The starting design is a 76-residue minibinder that rests two helices and its C-terminal loop against a bacterial L-rhamnose mutarotase.

Target sequence: MLRKAFVMQVYPDCHETYQQRHSPVWPELEQTLKAHGAHHYSIYLDEQRSLLFACVEIESEERWEAIAQTEICQRWWASMRELMPSNADNSPVSQPLKPVFYLE

Starting binder: GEEDKEEIKKKFKKLKEMAEKYSEEEENKYLAEIVENFIREMKKNKKVLEDPELFSKRFESFLSFIELGPGKEFGI

Predicted starting complex, target first:
């Protein structure tokens, strides 16, 4: 398993909506994430800075990257673009974090 | 008021200048696209354009975030 962590931002007026949209995420998106080998996907909000800290375990980089090509992921990103800074392809702007400690 | 509209104009101008600067280097063109997207989303949102305090909050929050030097991941 590979572990990834990254930071995104949600607009400061969209915290509640962001949370509501993940309570739960669309069932087809959940199924697609799992089918592509994503596990233990969690997101935490720093409300004062409007930063989202995400962690996920993935089975492979290739399968993880393939999620972006799915219709369900593209629809999800399009629905979320109004809540958060986004790239031209609607994916959330994100910054990878360097791993510094892990305990099983 | 008119002062509020002028401040919003100045902030849009700053964002456009940031995008232009990023576009000068190939390695930073993705940052230029991010800034241009933010400008488009702000201009599409009448509630934000009519609320100077909300505009300022989104503007300052975004600037703070972009200074972190974002890369690429496939978040949700």

On binder helix 2, Ile34 touches target Val93, Phe38 meets target Tyr11, and Glu41 pairs with target Arg81. On helix 4, Arg58 forms a salt bridge with target Asp13, while Phe62 and Phe65 lie against target Pro85. The binder's tail runs past target Ser94 toward Trp77 and Tyr41.

Every structure here, and every gain, loss or lack of change, is computed rather than measured. Each design makes one mutation in the reference, the best binder so far.

## Design 1: I76F

Problem: What does I76F do at the tip of the binder's tail?

Solution: It is predicted to be helpful, and this design becomes the reference. Ile76 touched target Tyr41, Ile43 and Trp76, with backbone hydrogen bonds to target His22 and Tyr41. Phe76 has no consistent partner, and binder Glu73 loses target Lys4 and Phe6. These contacts do not explain the gain.

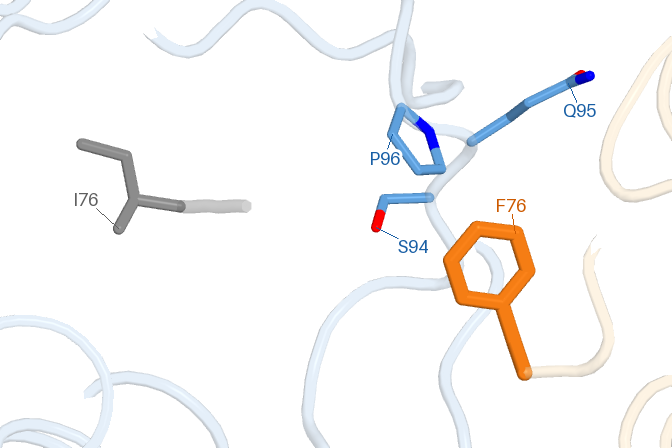
I76F with the old binder overlaid on the new pose, showing the old side chain in gray, the new in orange, and target Ser94, Gln95 and Pro96 in blue. In every panel, a dashed line is a polar contact in that particular model; the text goes by what most predictions agree on, which may be fewer bonds.

## Design 2: F38G

Problem: How does the binder respond when F38G removes a side chain from helix 2?

Solution: The mutation is predicted to be harmful and is dropped. Glycine loses the ring's contact with target Tyr11, although binder Phe76 now reaches target Leu29. Both the lost packing and glycine's weak helix preference may contribute.

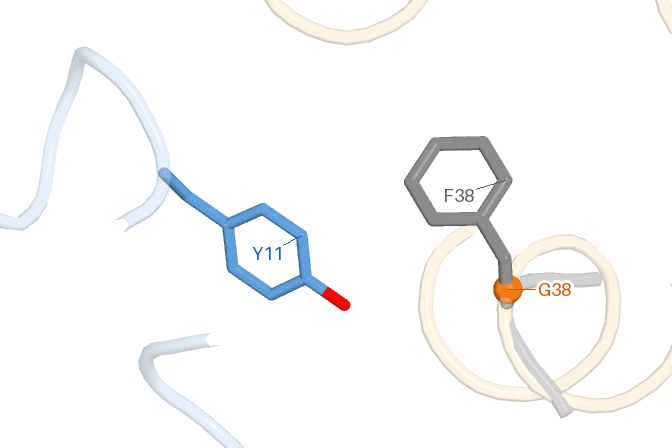
F38G beside target Tyr11.

## Design 3: F38Y

Problem: What if F38Y adds a hydroxyl to the same ring?

Solution: This is predicted to be harmless but no improvement, so the reference keeps Phe38. Tyrosine still leans on target Tyr11, now joined by binder Met42. Either aromatic ring seems to serve.

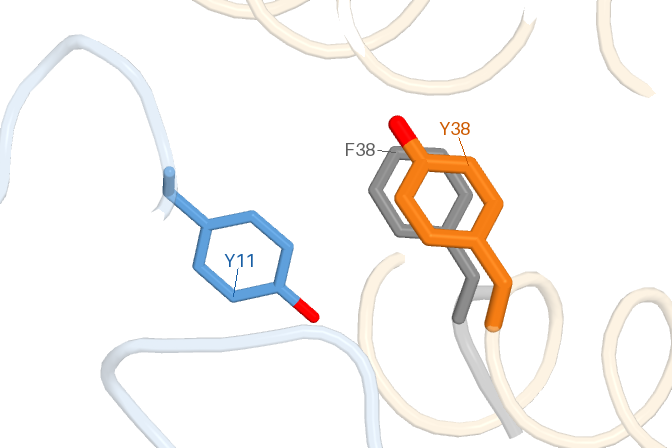
F38Y beside target Tyr11.

## Design 4: F62A

Problem: What follows when F62A trims a helix 4 ring to a methyl group?

Solution: It is predicted to be very harmful, and Phe62 stays. Alanine makes a backbone hydrogen bond to target Gln9 but gives up target Pro85. Despite some new contacts elsewhere, binder Arg58, Phe65 and Pro70 lose target Pro12, Pro85 and Val93, respectively. The ring may help seat its neighbors.

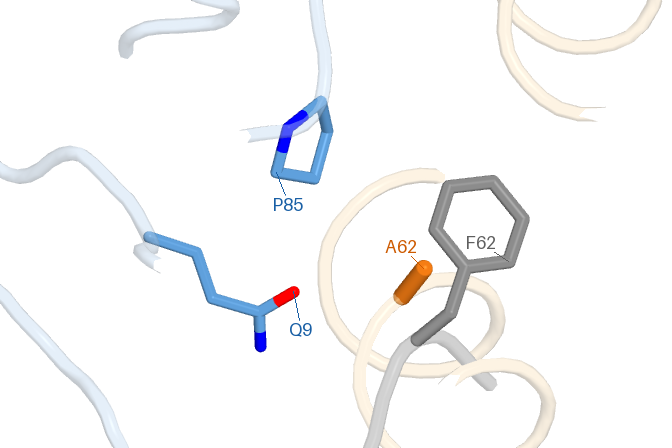
F62A with target Gln9 and Pro85.

## Design 5: I34Y

Problem: How does I34Y, an aromatic replacement on helix 2, fare?

Solution: Predicted to be strongly harmful, it is set aside. Both side chains touch target Val93, and binder Phe74 gains a backbone hydrogen bond to target Ser94. No lost contact accounts for the result, though a broad ring may fit less well than compact isoleucine.

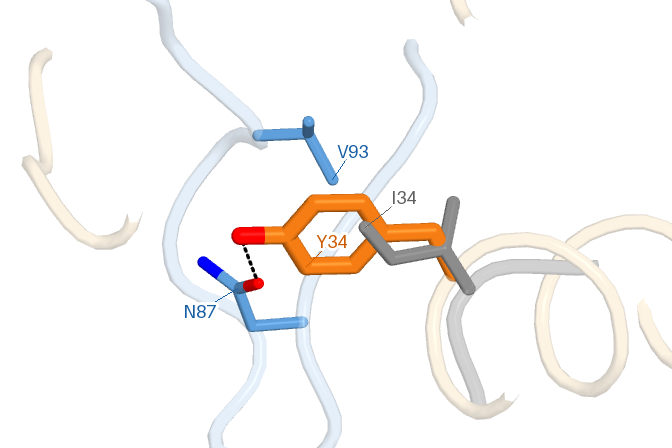
I34Y with target Asn87 and Val93.

## Design 6: I34R

Problem: What about I34R, which puts a positive charge there?

Solution: Arginine is predicted to be harmful, so Ile34 remains. It still reaches target Val93, but binder Pro70 no longer does. New contacts, including a salt bridge from binder Lys72 to target Asp89, apparently do not make up for replacing a compact hydrophobic residue.

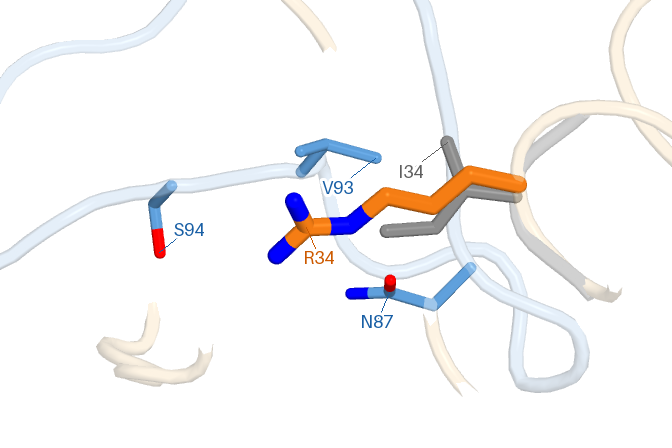
I34R with target Asn87, Val93 and Ser94.

## Design 7: F38K

Problem: What happens when F38K exchanges a helix 2 ring for lysine?

Solution: The exchange is predicted to be very harmful and is discarded. Phe38 lay against target Tyr11, but the mutant cannot be placed reliably on the target, so its contacts are unknown. A flexible, charged chain is plausibly a poor substitute for aromatic packing.

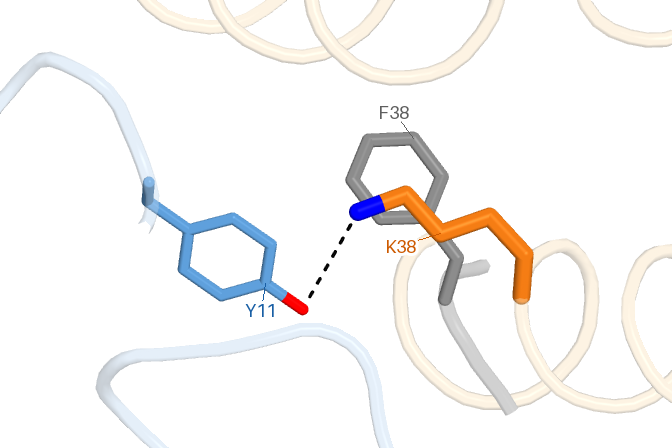
F38K with target Tyr11.

## Design 8: R58N

Problem: How does R58N, a shorter, neutral residue on helix 4, affect the design?

Solution: It is predicted to be severely harmful, and Arg58 is retained. Asparagine keeps target Pro12 but loses the packing against target Tyr11 and the salt bridge to Asp13. Binder Asn45 picks up a hydrogen bond to that aspartate, which seems unable to replace arginine's reach and charge.

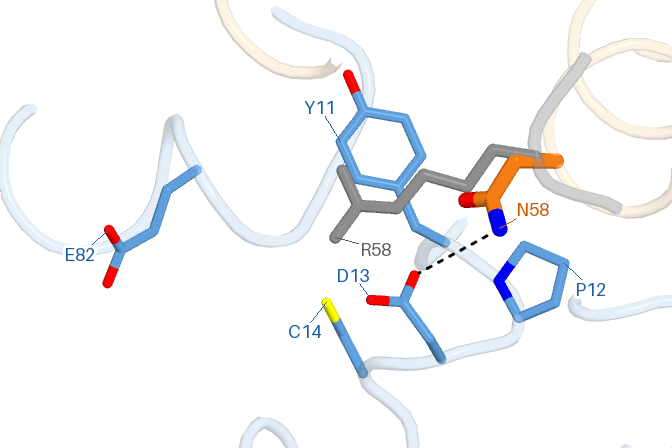
R58N with target Tyr11, Pro12, Asp13, Cys14 and Glu82.

## Design 9: F65L

Problem: What comes of F65L, which places a smaller hydrophobic residue on helix 4?

Solution: In this reference it is predicted to be very harmful and is not kept. Leucine preserves contact with target Gln9, Pro85 and Val93 but misses Met8, and binder Arg58 slips off target Pro12. Thinner packing may loosen the helix in this particular design.

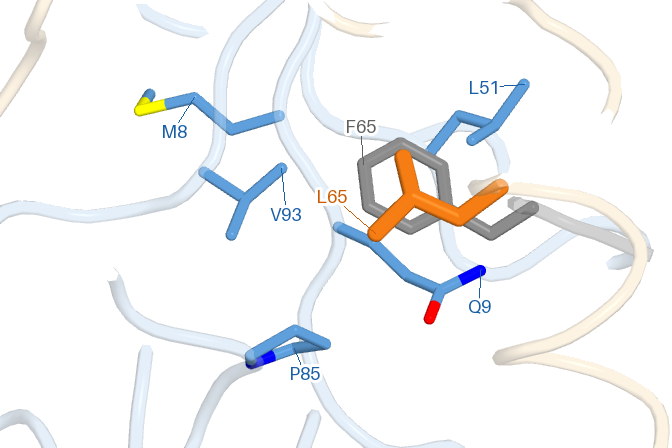
F65L with target Met8, Gln9, Leu51, Pro85 and Val93.

## Design 10: F74P

Problem: What does F74P do in the binder's tail?

Solution: Proline is predicted to be helpful and joins I76F in the reference. Phe74, although packed against the target in the starting design, had no stable partner after I76F. Pro74 only grazes target Asn87, Ser91, Pro92 and Ser94, while binder Phe76 gains target Leu29. Proline restricts the backbone, so the benefit may come from shaping the tail.

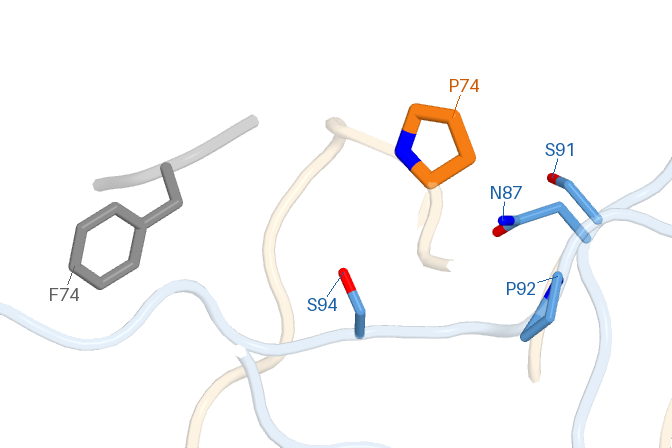
F74P, with the old binder overlaid on the new pose, near target Asn87, Ser91, Pro92 and Ser94.

## Design 11: F65L with Pro74

Problem: How does F65L on helix 4 fare now that the binder carries Pro74?

Solution: This time it is predicted to be harmless, though without benefit, so Phe65 stays. Leucine again holds target Gln9, Pro85 and Val93 and misses Met8, but nothing is lost elsewhere. Losing target Met8 therefore cannot alone explain the earlier penalty, which appears to depend on the rest of the binder.

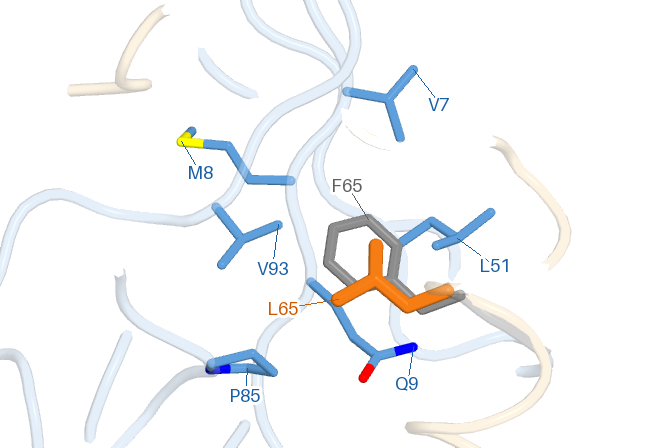
F65L with target Val7, Met8, Gln9, Leu51, Pro85 and Val93.

## Design 12: P70V

Problem: What is the effect of P70V, near the start of the tail?

Solution: The mutation is predicted to be helpful and enters the reference. Valine touches target Val93 as proline did, and binder Phe65 adds target Leu51. A less constrained backbone here may let the neighboring helix settle against the target's strands.

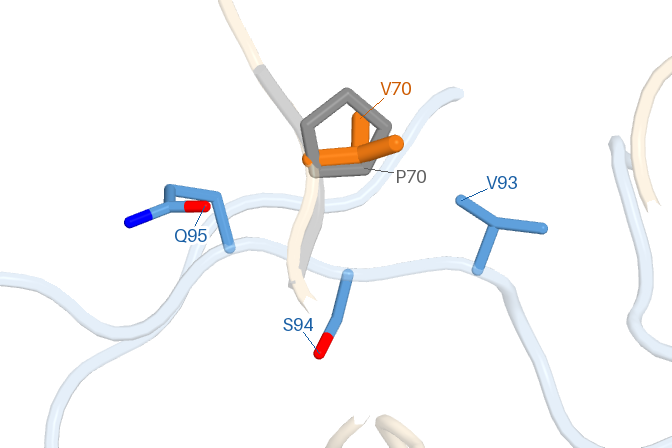
P70V with target Val93, Ser94 and Gln95.

## Design 13: P74I

Problem: What if P74I puts a branched side chain farther along the tail?

Solution: This is predicted to be very harmful, and Pro74 remains. Proline's light contacts disappear, and isoleucine makes no lasting ones. Binder Glu73 loses target Pro96, binder Gly75 its backbone hydrogen bond to target Pro92, and binder Phe76 its contact with target Trp77. The spread of losses suggests that proline organizes the tail.

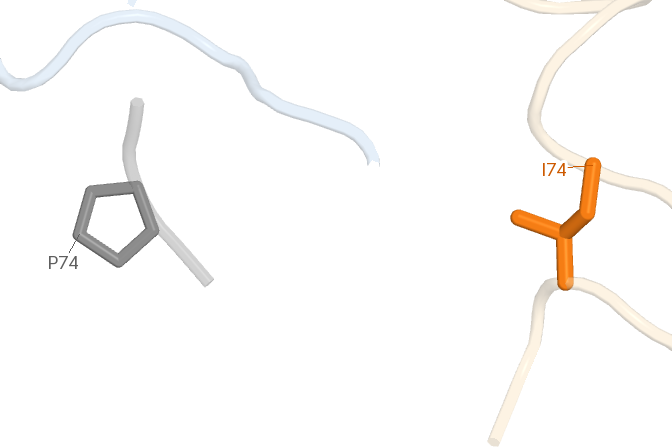
P74I with the old binder overlaid on the new pose and no target residue near enough to draw.

## Design 14: F62Y

Problem: How does helix 4 respond to the hydroxyl added by F62Y?

Solution: The addition is predicted to be strongly harmful and is dropped. Both rings rest on target Pro85, so the contacts leave this unexplained. The site may lack room or a hydrogen-bond partner for the hydroxyl.

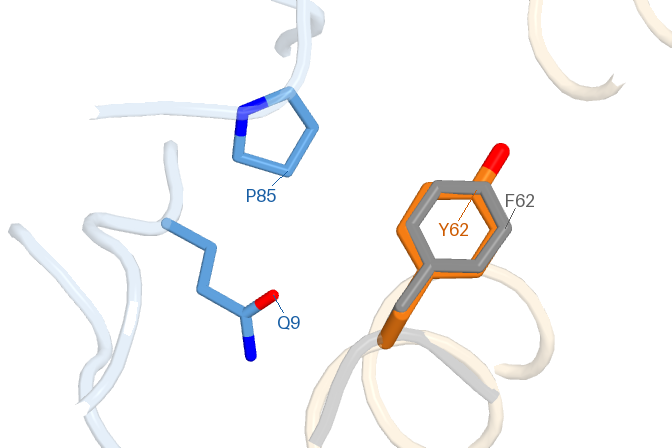
F62Y with target Gln9 and Pro85.

## Design 15: F65S

Problem: What does F65S, a small polar replacement on helix 4, bring?

Solution: Serine is predicted to be very harmful, leaving the reference unchanged. Of target Met8, Gln9, Leu51, Pro85 and Val93, it keeps only Gln9. The tail also loses contacts with target Pro92, Pro96 and Trp77. This largely nonpolar patch seems to need hydrophobic bulk.

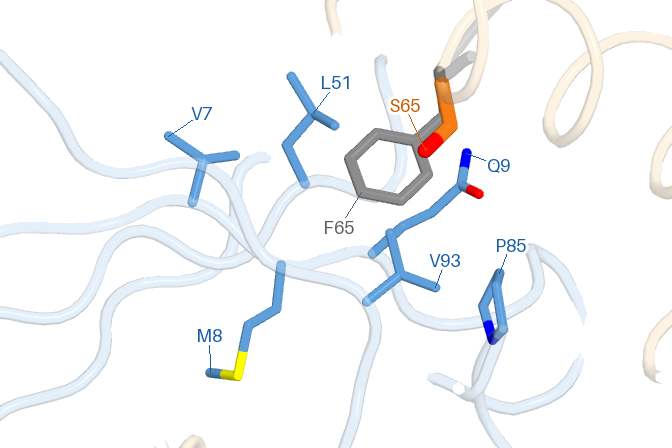
F65S with target Val7, Met8, Gln9, Leu51, Pro85 and Val93.

## Design 16: V70I

Problem: What happens when V70I lengthens a tail side chain by one carbon?

Solution: It is predicted to be harmful, so Val70 stays. Isoleucine keeps target Val93 and adds a backbone hydrogen bond to target Gln95, while binder Pro74 settles against target Ser91. These gains do not explain the decline; more contacts need not mean a better design.

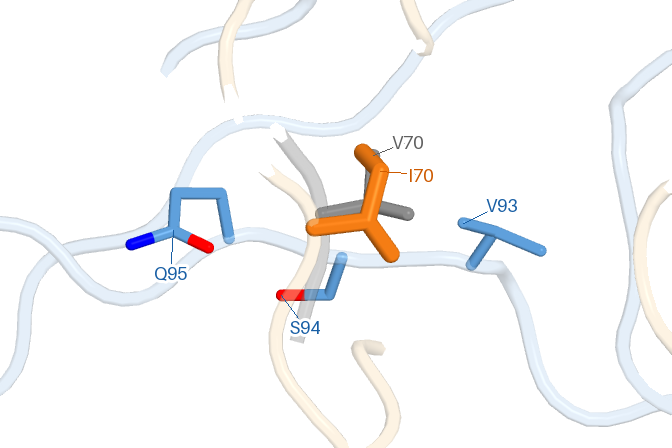
V70I with target Val93, Ser94 and Gln95.

## Design 17: G75A

Problem: How does the tail take the methyl group added by G75A?

Solution: Alanine is predicted to be harmful and is not adopted. Glycine's backbone hydrogen bonds to target Pro92 and Ser94 give way to packing against target Phe6 and a backbone hydrogen bond to target Trp77. Glycine may permit a backbone shape that alanine disfavors.

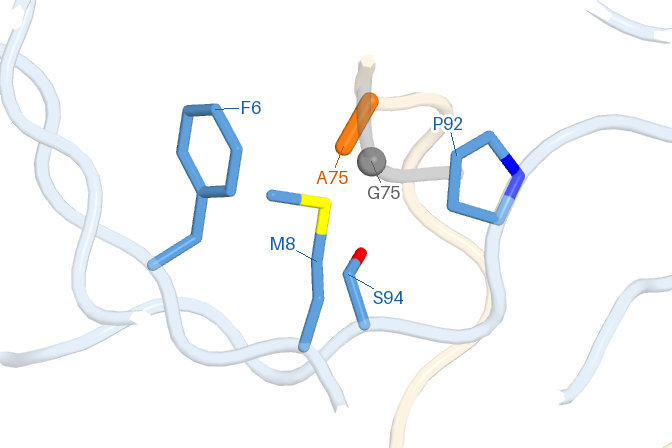
G75A with target Phe6, Met8, Pro92 and Ser94.

## What the predictions favor

The best binder is design 12, which combines I76F, F74P and P70V. It is predicted to be far better than the start, with a confidently modelled interface.

Final binder: GEEDKEEIKKKFKKLKEMAEKYSEEEENKYLAEIVENFIREMKKNKKVLEDPELFSKRFESFLSFIELGVGKEPGF

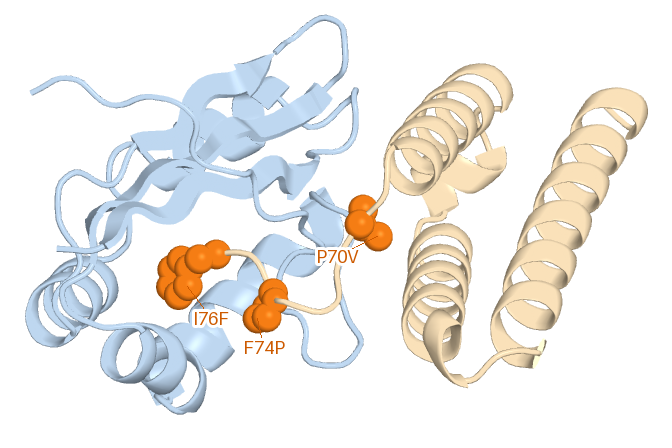
The whole final complex, with the target pale blue, the binder pale orange, and the side chains from P70V, F74P and I76F as orange spheres.

On the binder's helices, the predictions favor compact, hydrophobic Ile34 against target Val93, an aromatic ring at position 38 against target Tyr11, and Arg58 paired with target Asp13. Position 62 prefers phenylalanine against target Pro85, tolerating neither alanine nor tyrosine. Phe65 is the dependable choice for the patch around target Met8, Leu51 and Val93, with leucine tolerated in only one of two settings.

In the tail, they favor Val70, Pro74 and Gly75, which appear to guide the backbone into hydrogen bonds along target Pro92 to Gln95. In the final model, binder Phe76 sits in a hydrophobic pocket of target Leu29, Leu33, Tyr41, Trp64, Ile67, Cys73 and Trp77. The predictions argue against stripping the helices of their rings, putting positive charge at binder position 34 or 38, enlarging position 34, 70 or 75, and trading Pro74 for a bulky hydrophobic residue.